The target is a B3/B4 tRNA-binding domain-containing protein.

Target sequence: MLTKSEYFKKTYPDAKLGILVMNDVKNLKTNPEFIKTKSLLKEQLLVQYKNYDRKEFVKSEPMCYYKNYYKKFKKTYPVLLQLESVVLKSNPIPNVSTIVEAMFIAELKNMLLTAAHDLDKIEIPIQLNLTHGTESFIGISNKEQFTAANDMMLSDQKGIISSILNGPDYRTRITNDTKNVLFSVYAPTGIDDITIHNHLNDIIKYVSIFSPNTKVHSLNIF

Starting minibinder: MTAEERAEAIARAAFEEVLADFEFDEDDDEVEVSVWFYVEVDDEDGDGNIYYVRLKQRMRRQR

Predicted structure:
């Protein structure tokens, strides 16, 4: 299913990619049990971050590893800002669809950069590679995205499906019709397997709440 | 306004709050703040659609 390019292996030999494939997922607009799960997590995060200090938080794991990655491109880590929106400003967790919401709350819990793709729109094999800075692709907002050089990316036979800096693409986006999901976790150097594994298991747990008949096809760390 | 334009307007309002709270890292003189918003707006049929809106702003330290 997935290969690493030699270019990626040379540049980021210790970086990892988590891949979770779940089949027979029922993507819902809403689900009562999942609403309770989201509310409970928000309450837990508000307690956890009661004495939040950004300067100290960005030094902690895994934040320091993402900060180091994004700093090379003079950019901010967007998951940090999403966390602050929820825990400092008490903004609600977005209402999107239950697959995307499961990914979003797992990101808030574990602070690992995650994307979700409709597996039936991916043209396997998938390659983990680096951008050259000359590529473009249609991003999830249905707008052309232009790559920076040396950004971690996933591509299929039709092109880029995500990069760390540019996010996921439009073609493979989660829709109401999605039934088979690929979740990906980009793990810069420093993030260990158990951290990635625990994060992907949280996603399984969350998806199983609103889609109890789903099947875990595979969970791999590359 | 199109649904996409309405989604962008909602996202821009939220982005201004993010920029108001922005703080430089001690080592940085310039950084691009980039945030991804999920915005639900109704389409022409009254059905809600989710728009993914990316907004970004380059920030430069003034000294």
């Amino acid at each position: 299913m997935l290969t690493k390019s030699e270019y990626f292996k040379k540049t980021y030999p210790d970086a990892k990619l988590g891949i979770l494939v779940m089949n027979d997922v029922k993507n819902l607009k809403t689900n009562p049990e999942f609403i309770k799960t989201k509310s409970l997590l928000k309450e837990q995060l508000l307690v956890q971050y009661k004495n939040y200090d950004r300067k100290e938080f960005v030094k902690s794991e895994p934040m320091c590893y993402y900060k180091n990655y994004y700093k090379k491109f003079k950019k901010t880590y967007p998951v940090l800002l999403q966390l602050e929106s929820v825990v400092l400003k008490s903004n609600p967790i977005p209402n999107v669809s239950t697959i995307v919401e499961a990914m979003f709350i797992a990101e808030l819990k574990n602070m690992l950069l995650t994307a979700a793709h409709d597996l039936d729109k991916i043209e396997i094999p998938i390659q983990l590679n680096l951008t050259h800075g000359t590529e473009s692709f249609i991003g999830i907002s249905n707008k052309e995205q232009f790559t920076a050089a040396n950004d971690m990316m996933l591509s299929d036979q039709k092109g880029i499906i995500s990069s760390i800096l540019n996010g996921p693409d439009y073609r493979t986006r989660i829709t109401n019709d999605t039934k088979n999901v690929l979740f990906s976790v980009y793990a810069p150097t420093g993030i260990d397997d158990i951290t990635i594994h625990n994060h992907l298991n949280d996603i399984i747990k969350y998806v199983s709440i609103f889609s109890p008949n789903t099947k875990v096809h595979s969970l791999n760390i590359f | 306004m199109t649904a996409e334009e309405r989604a962008e307007a909602i996202a821009r309002a939220a982005f201004e709050e993010v920029l108001a709270d922005f703080e430089f890292d001690e080592d940085d003189d310039e950084v691009e703040v980039s945030v991804w918003f999920y915005v639900e707006v109704d389409d022409e049929d009254g059905d809600g659609n989710i728009y993914y809106v990316r907004l970004k702003q380059r920030m430069r330290r003034q000294r």

Every structure and outcome here is computed rather than measured, so each is a likely but unverified prediction.

## Candidate 1: Glu32

What does methionine in place of Glu32 do on the binder's first strand? Predicted affinity falls. The glutamate pairs its backbone with target Lys74 and Thr76 and forms a salt bridge with Lys75. The edited binder cannot be placed reliably on the target, so its contacts offer no explanation. The starting design remains the parent, the best so far and the base for the next edit.

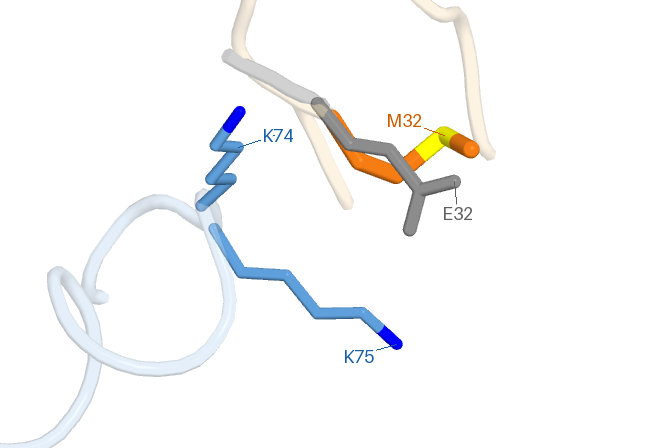
Methionine (new, orange) in place of Glu32 (old, gray), with target Lys74 and Lys75 in blue. Only one of the repeated predictions is pictured each time, with dashes for its possible hydrogen bonds; the text follows the consensus of the predictions, so the two can differ.

## Candidate 2: Ser34 and Tyr52

How about glutamine in place of Ser34, plus phenylalanine in place of Tyr52 on the second strand? Computed binding holds steady. Position 34 keeps its backbone hydrogen bond to target Thr76, and either ring rests against target Ile140 and Ser141, suggesting the tyrosine hydroxyl is dispensable here.

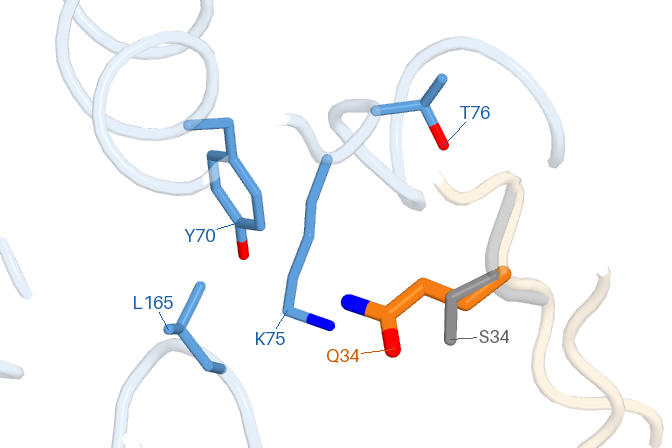
Glutamine in place of Ser34, near target Lys75 and Thr76.

## Candidate 3: Tyr38

What happens with proline in place of Tyr38, on the first strand? Predicted affinity rises, and this becomes the parent. Proline keeps contact with target Val96 and Val100 while trading Phe104 for Pro94, so a compact side chain may suit this hydrophobic patch. On the binder's helix, Glu17 now reaches target Lys89 and Asn91, though binder Ser34 loses its backbone bond.

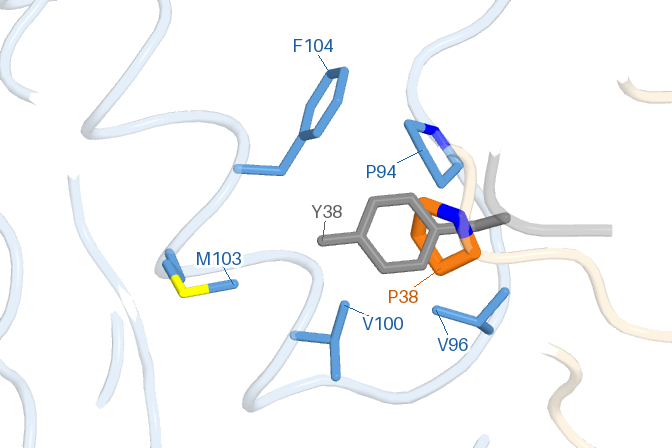
Proline in place of Tyr38, among target Pro94, Val96, Val100 and Phe104.

## Candidate 4: Ser34

And proline in place of Ser34, on the same strand? Computed binding goes down. Both residues only graze target Thr76 and Pro78, but the binder's helix loses packing against target Ser85 and Lys89. Proline restricts the backbone and may distort the strand here.

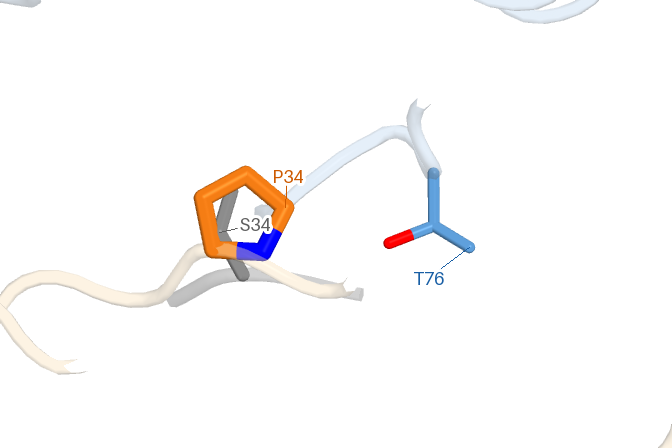
Proline in place of Ser34, beside target Thr76.

## Candidate 5: Val35 and Arg54

What comes of glutamine in place of Val35 and phenylalanine in place of Arg54, one on each strand? Predicted affinity rises sharply, and both edits carry forward. Arginine's hydrogen bonds to target Ser141, Gln145 and Leu165 give way to a ring lying against Gln145 and Asn166, while binder Lys56 gains a bond to that Gln145. Valine packed against target Gln82, which glutamine merely brushes. The ring may fit better, but neither edit can be credited alone.

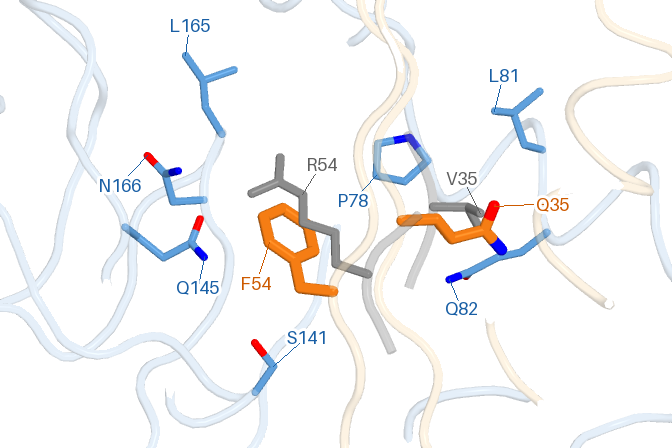
Phenylalanine in place of Arg54 and glutamine in place of Val35, with target Leu81, Gln82, Gln145 and Asn166.

## Candidate 6: Gln35

Does methionine in place of Gln35 matter? It is predicted to be harmless, and the parent stays. Methionine packs against target Leu81 and Gln82, which glutamine only skims, yet the closer contact brings no evident gain.

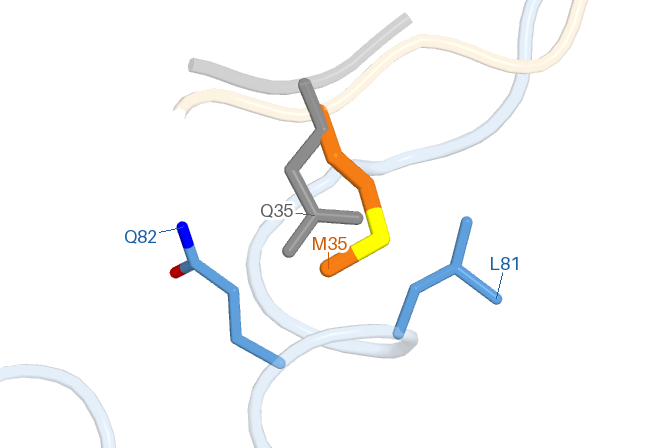
Methionine in place of Gln35, by target Leu81 and Gln82.

## Candidate 7: Asp25

What about glutamate in place of Asp25, in the loop after the helix? Predicted affinity stays level. Both acids form a salt bridge with target Lys67, so either length seems to serve.

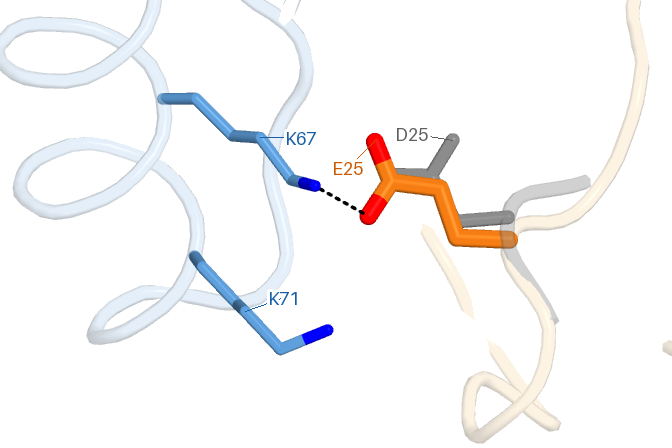
Glutamate in place of Asp25, near target Lys67 and Lys71.

## Candidate 8: Ile50

How does the second strand take tyrosine in place of Ile50? The edit is predicted to be harmful. Isoleucine sits against target Ser97 and Thr175, whereas tyrosine meets Val96 and Ser97 and hydrogen-bonds to Asn176. Binder Gly48 loses its backbone bonds to target Lys29 and Asn176, perhaps displaced by the bulky ring.

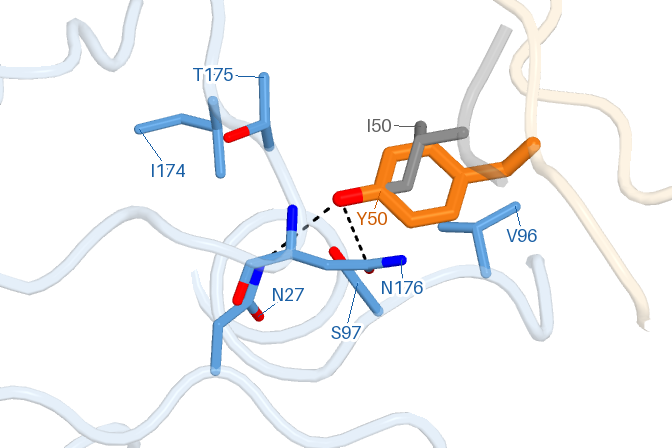
Tyrosine in place of Ile50, among target Val96, Ser97, Thr175 and Asn176.

## Candidate 9: Glu8 and Glu32

What follows from aspartate in place of Glu8 and phenylalanine in place of Glu32? Computed binding is about the same. The helix loses its salt bridge to target Lys143, and the strand its bridge to target Lys75. Phenylalanine preserves the backbone pairing and leans on target Lys74 and Lys75, which may compensate.

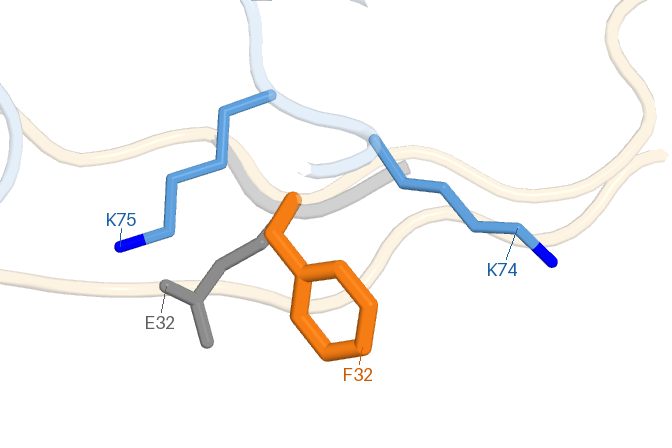
Phenylalanine in place of Glu32, with target Lys74 and Lys75.

## Candidate 10: Glu8 and Asp28

And if aspartate in place of Glu8 comes with glutamate in place of Asp28? The pair is predicted to be harmless. The bridge to target Lys143 disappears again, along with a faint loop contact to target Lys71. Neither appears essential.

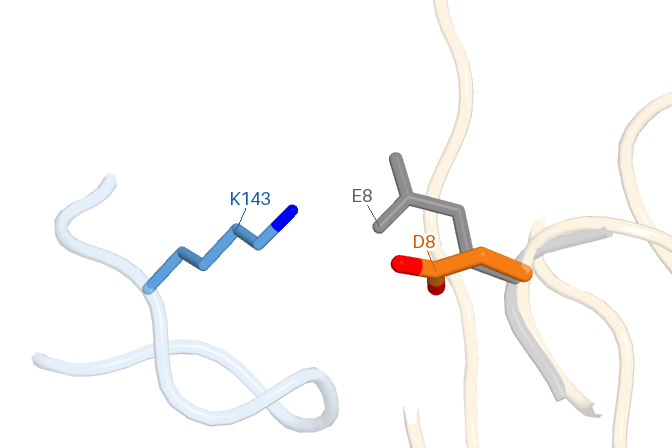
Aspartate in place of Glu8, with target Lys143.

## Candidate 11: Asp21

What does glutamate in place of Asp21 do on the helix? Predicted affinity falls. Both touch target Lys89, but only aspartate forms the salt bridge. The extra carbon probably carries the charge out of position.

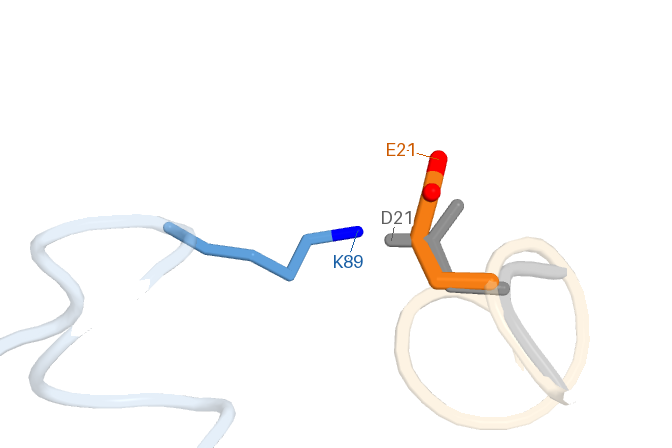
Glutamate in place of Asp21, beside target Lys89.

## Candidate 12: Ile50

How does valine in place of Ile50 fare? Computed binding goes down. Valine touches target Val96 instead of Ser97 and Thr175, and binder Pro38 loses target Val100. One carbon fewer may leave this spot underfilled.

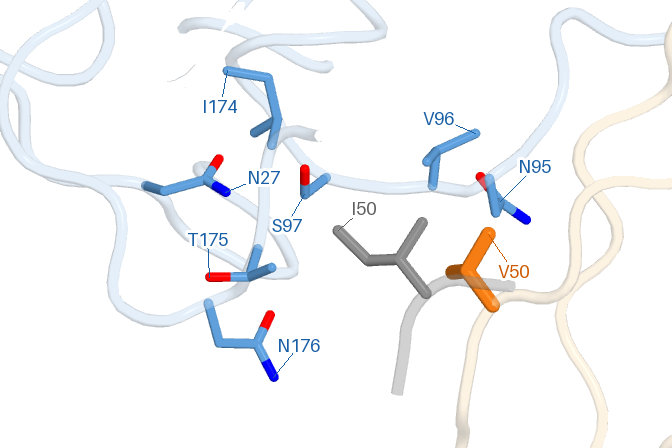
Valine in place of Ile50, near target Val96, Ser97 and Thr175.

## Candidate 13: Gln35 and Pro38

What about asparagine in place of Gln35 with valine in place of Pro38? Predicted affinity hardly moves. Asparagine turns a light touch on target Gln82 into a hydrogen bond. Valine covers target Val96 and Val100 as proline does, hinting that compactness matters more than proline's ring.

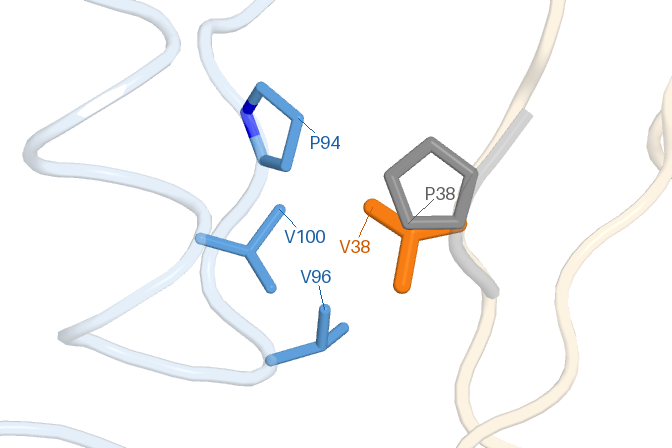
Valine in place of Pro38, with target Pro94, Val96 and Val100.

## Candidate 14: Glu32 and Ile50

Where do glutamine in place of Glu32 and lysine in place of Ile50 lead? Computed binding goes down steeply. Glutamine keeps the backbone pairing but loses the salt bridge to target Lys75. Lysine leaves target Ser97 and Thr175 for Val96, and binder Glu17 loses its hydrogen bonds. A long, charged side chain at position 50 is a plausible cause, though the two edits cannot be separated.

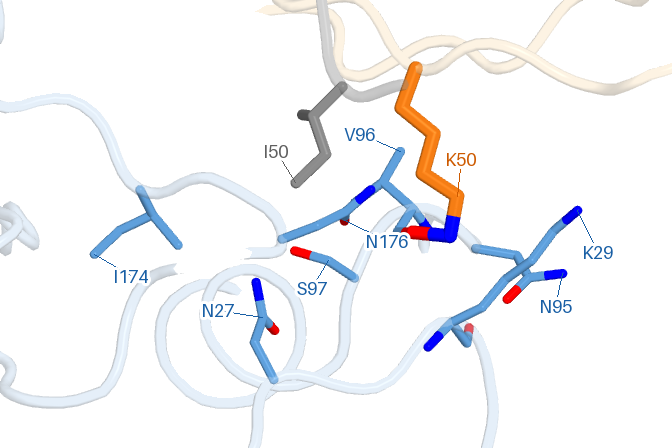
Lysine in place of Ile50, among target Lys29, Val96 and Ser97.

## Candidate 15: Phe22

Does histidine in place of Phe22 make a difference? Predicted affinity falls. Either loop residue makes only glancing contact with target Thr76, so the contacts leave this unexplained.

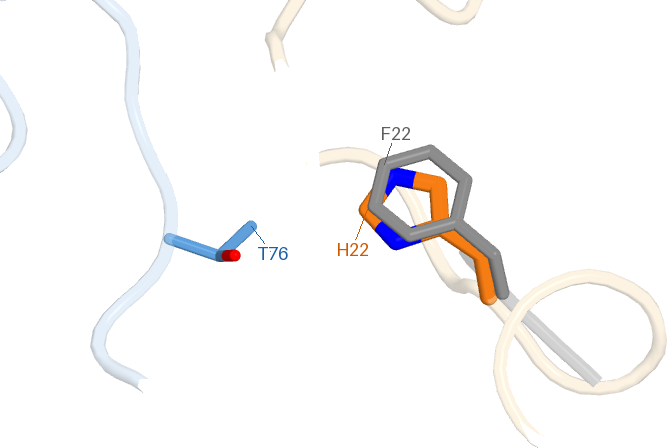
Histidine in place of Phe22, near target Thr76.

## Candidate 16: Pro38

What does tyrosine in place of Pro38 do in the current parent? The reversal is predicted to be harmful. Tyrosine adds target Pro94 and Phe104 to proline's contacts, but binder Glu17 loses its bond to target Asn91, and binder Trp36 and Glu40 lose packing. The large ring may disturb the wider fit.

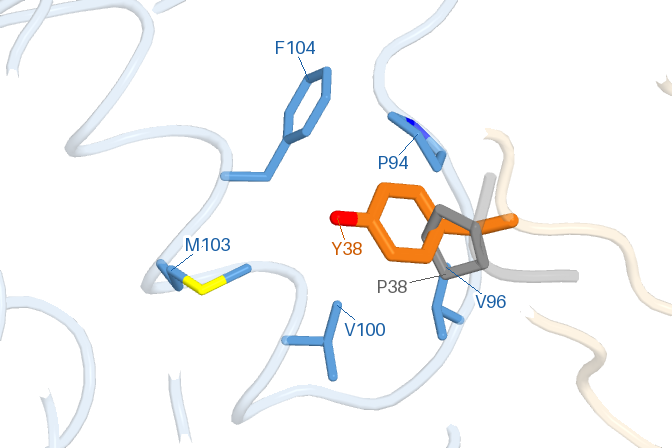
Tyrosine in place of Pro38, among target Pro94, Val96, Val100 and Phe104.

## Candidate 17: Val18 and Val53

How about aspartate in place of Val18 and threonine in place of Val53? Computed binding goes down. On the helix, position 18 trades hydrophobic contact with target Leu81 for hydrogen bonds to Ser85 and Lys89. Position 53 scarcely reaches target Ser141 either way. Losing the hydrophobic contact may be the cost, though either edit could contribute.

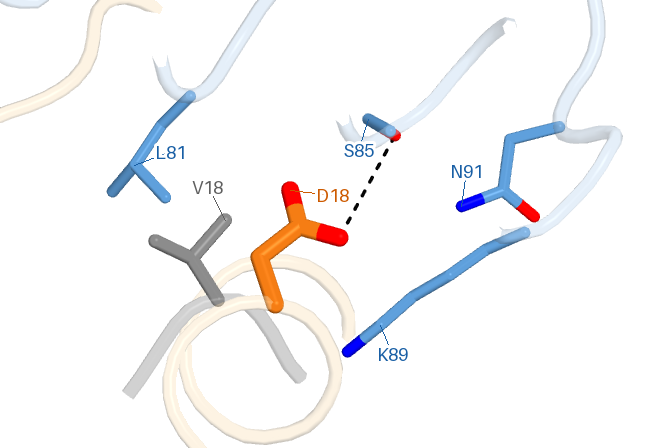
Aspartate in place of Val18, near target Leu81, Ser85 and Lys89.

## Candidate 18: Trp36

What happens with methionine in place of Trp36, on the first strand? It is predicted to be helpful, and the edit is kept. Methionine holds on to target Ile140 and gives up Met103. Binder Gln35 now packs against target Pro78, and binder Lys56 bonds to target Asn166, so the slimmer, flexible side chain may let its neighbors settle.

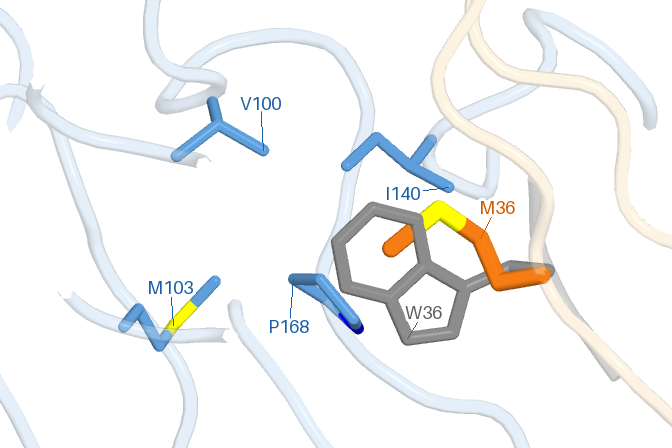
Methionine in place of Trp36, with target Met103 and Ile140.

## What the predictions favor

Candidate 18 is the best overall, with predicted affinity far above the start. It carries Gln35, Met36, Pro38 and Phe54.

Final sequence: MTAEERAEAIARAAFEEVLADFEFDEDDDEVEVSQMFPVEVDDEDGDGNIYYVFLKQRMRRQR

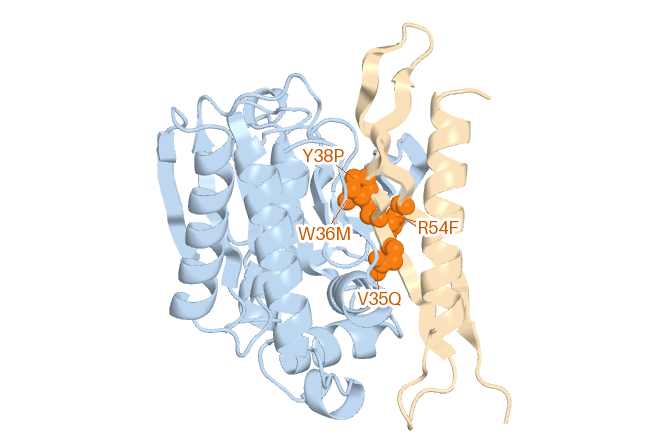
The final complex, target pale blue and binder pale orange, with side chains that differ from the start as orange spheres.

The predictions favor nonpolar side chains of moderate size on the binder's strands: a compact residue at 38 against target Val96 and Val100, methionine at 36 against target Ile140, and isoleucine at 50 against target Ser97 and Thr175. Either ring tried serves at 52. Phenylalanine at 54 is favored in combination with glutamine at 35, a fairly tolerant position.

Elsewhere, they favor keeping binder Val18 on target Leu81, the short acid at 21 for target Lys89, and phenylalanine at 22. The best design also retains backbone pairing at 32 and acidic loop residues facing target lysines.

The edits to avoid are tyrosine at 38 or 50, valine and probably lysine at 50, proline at 34, methionine at 32, glutamate at 21, histidine at 22 and probably aspartate at 18. On this target, a side chain that fits tends to do more for computed binding than one that simply touches more residues.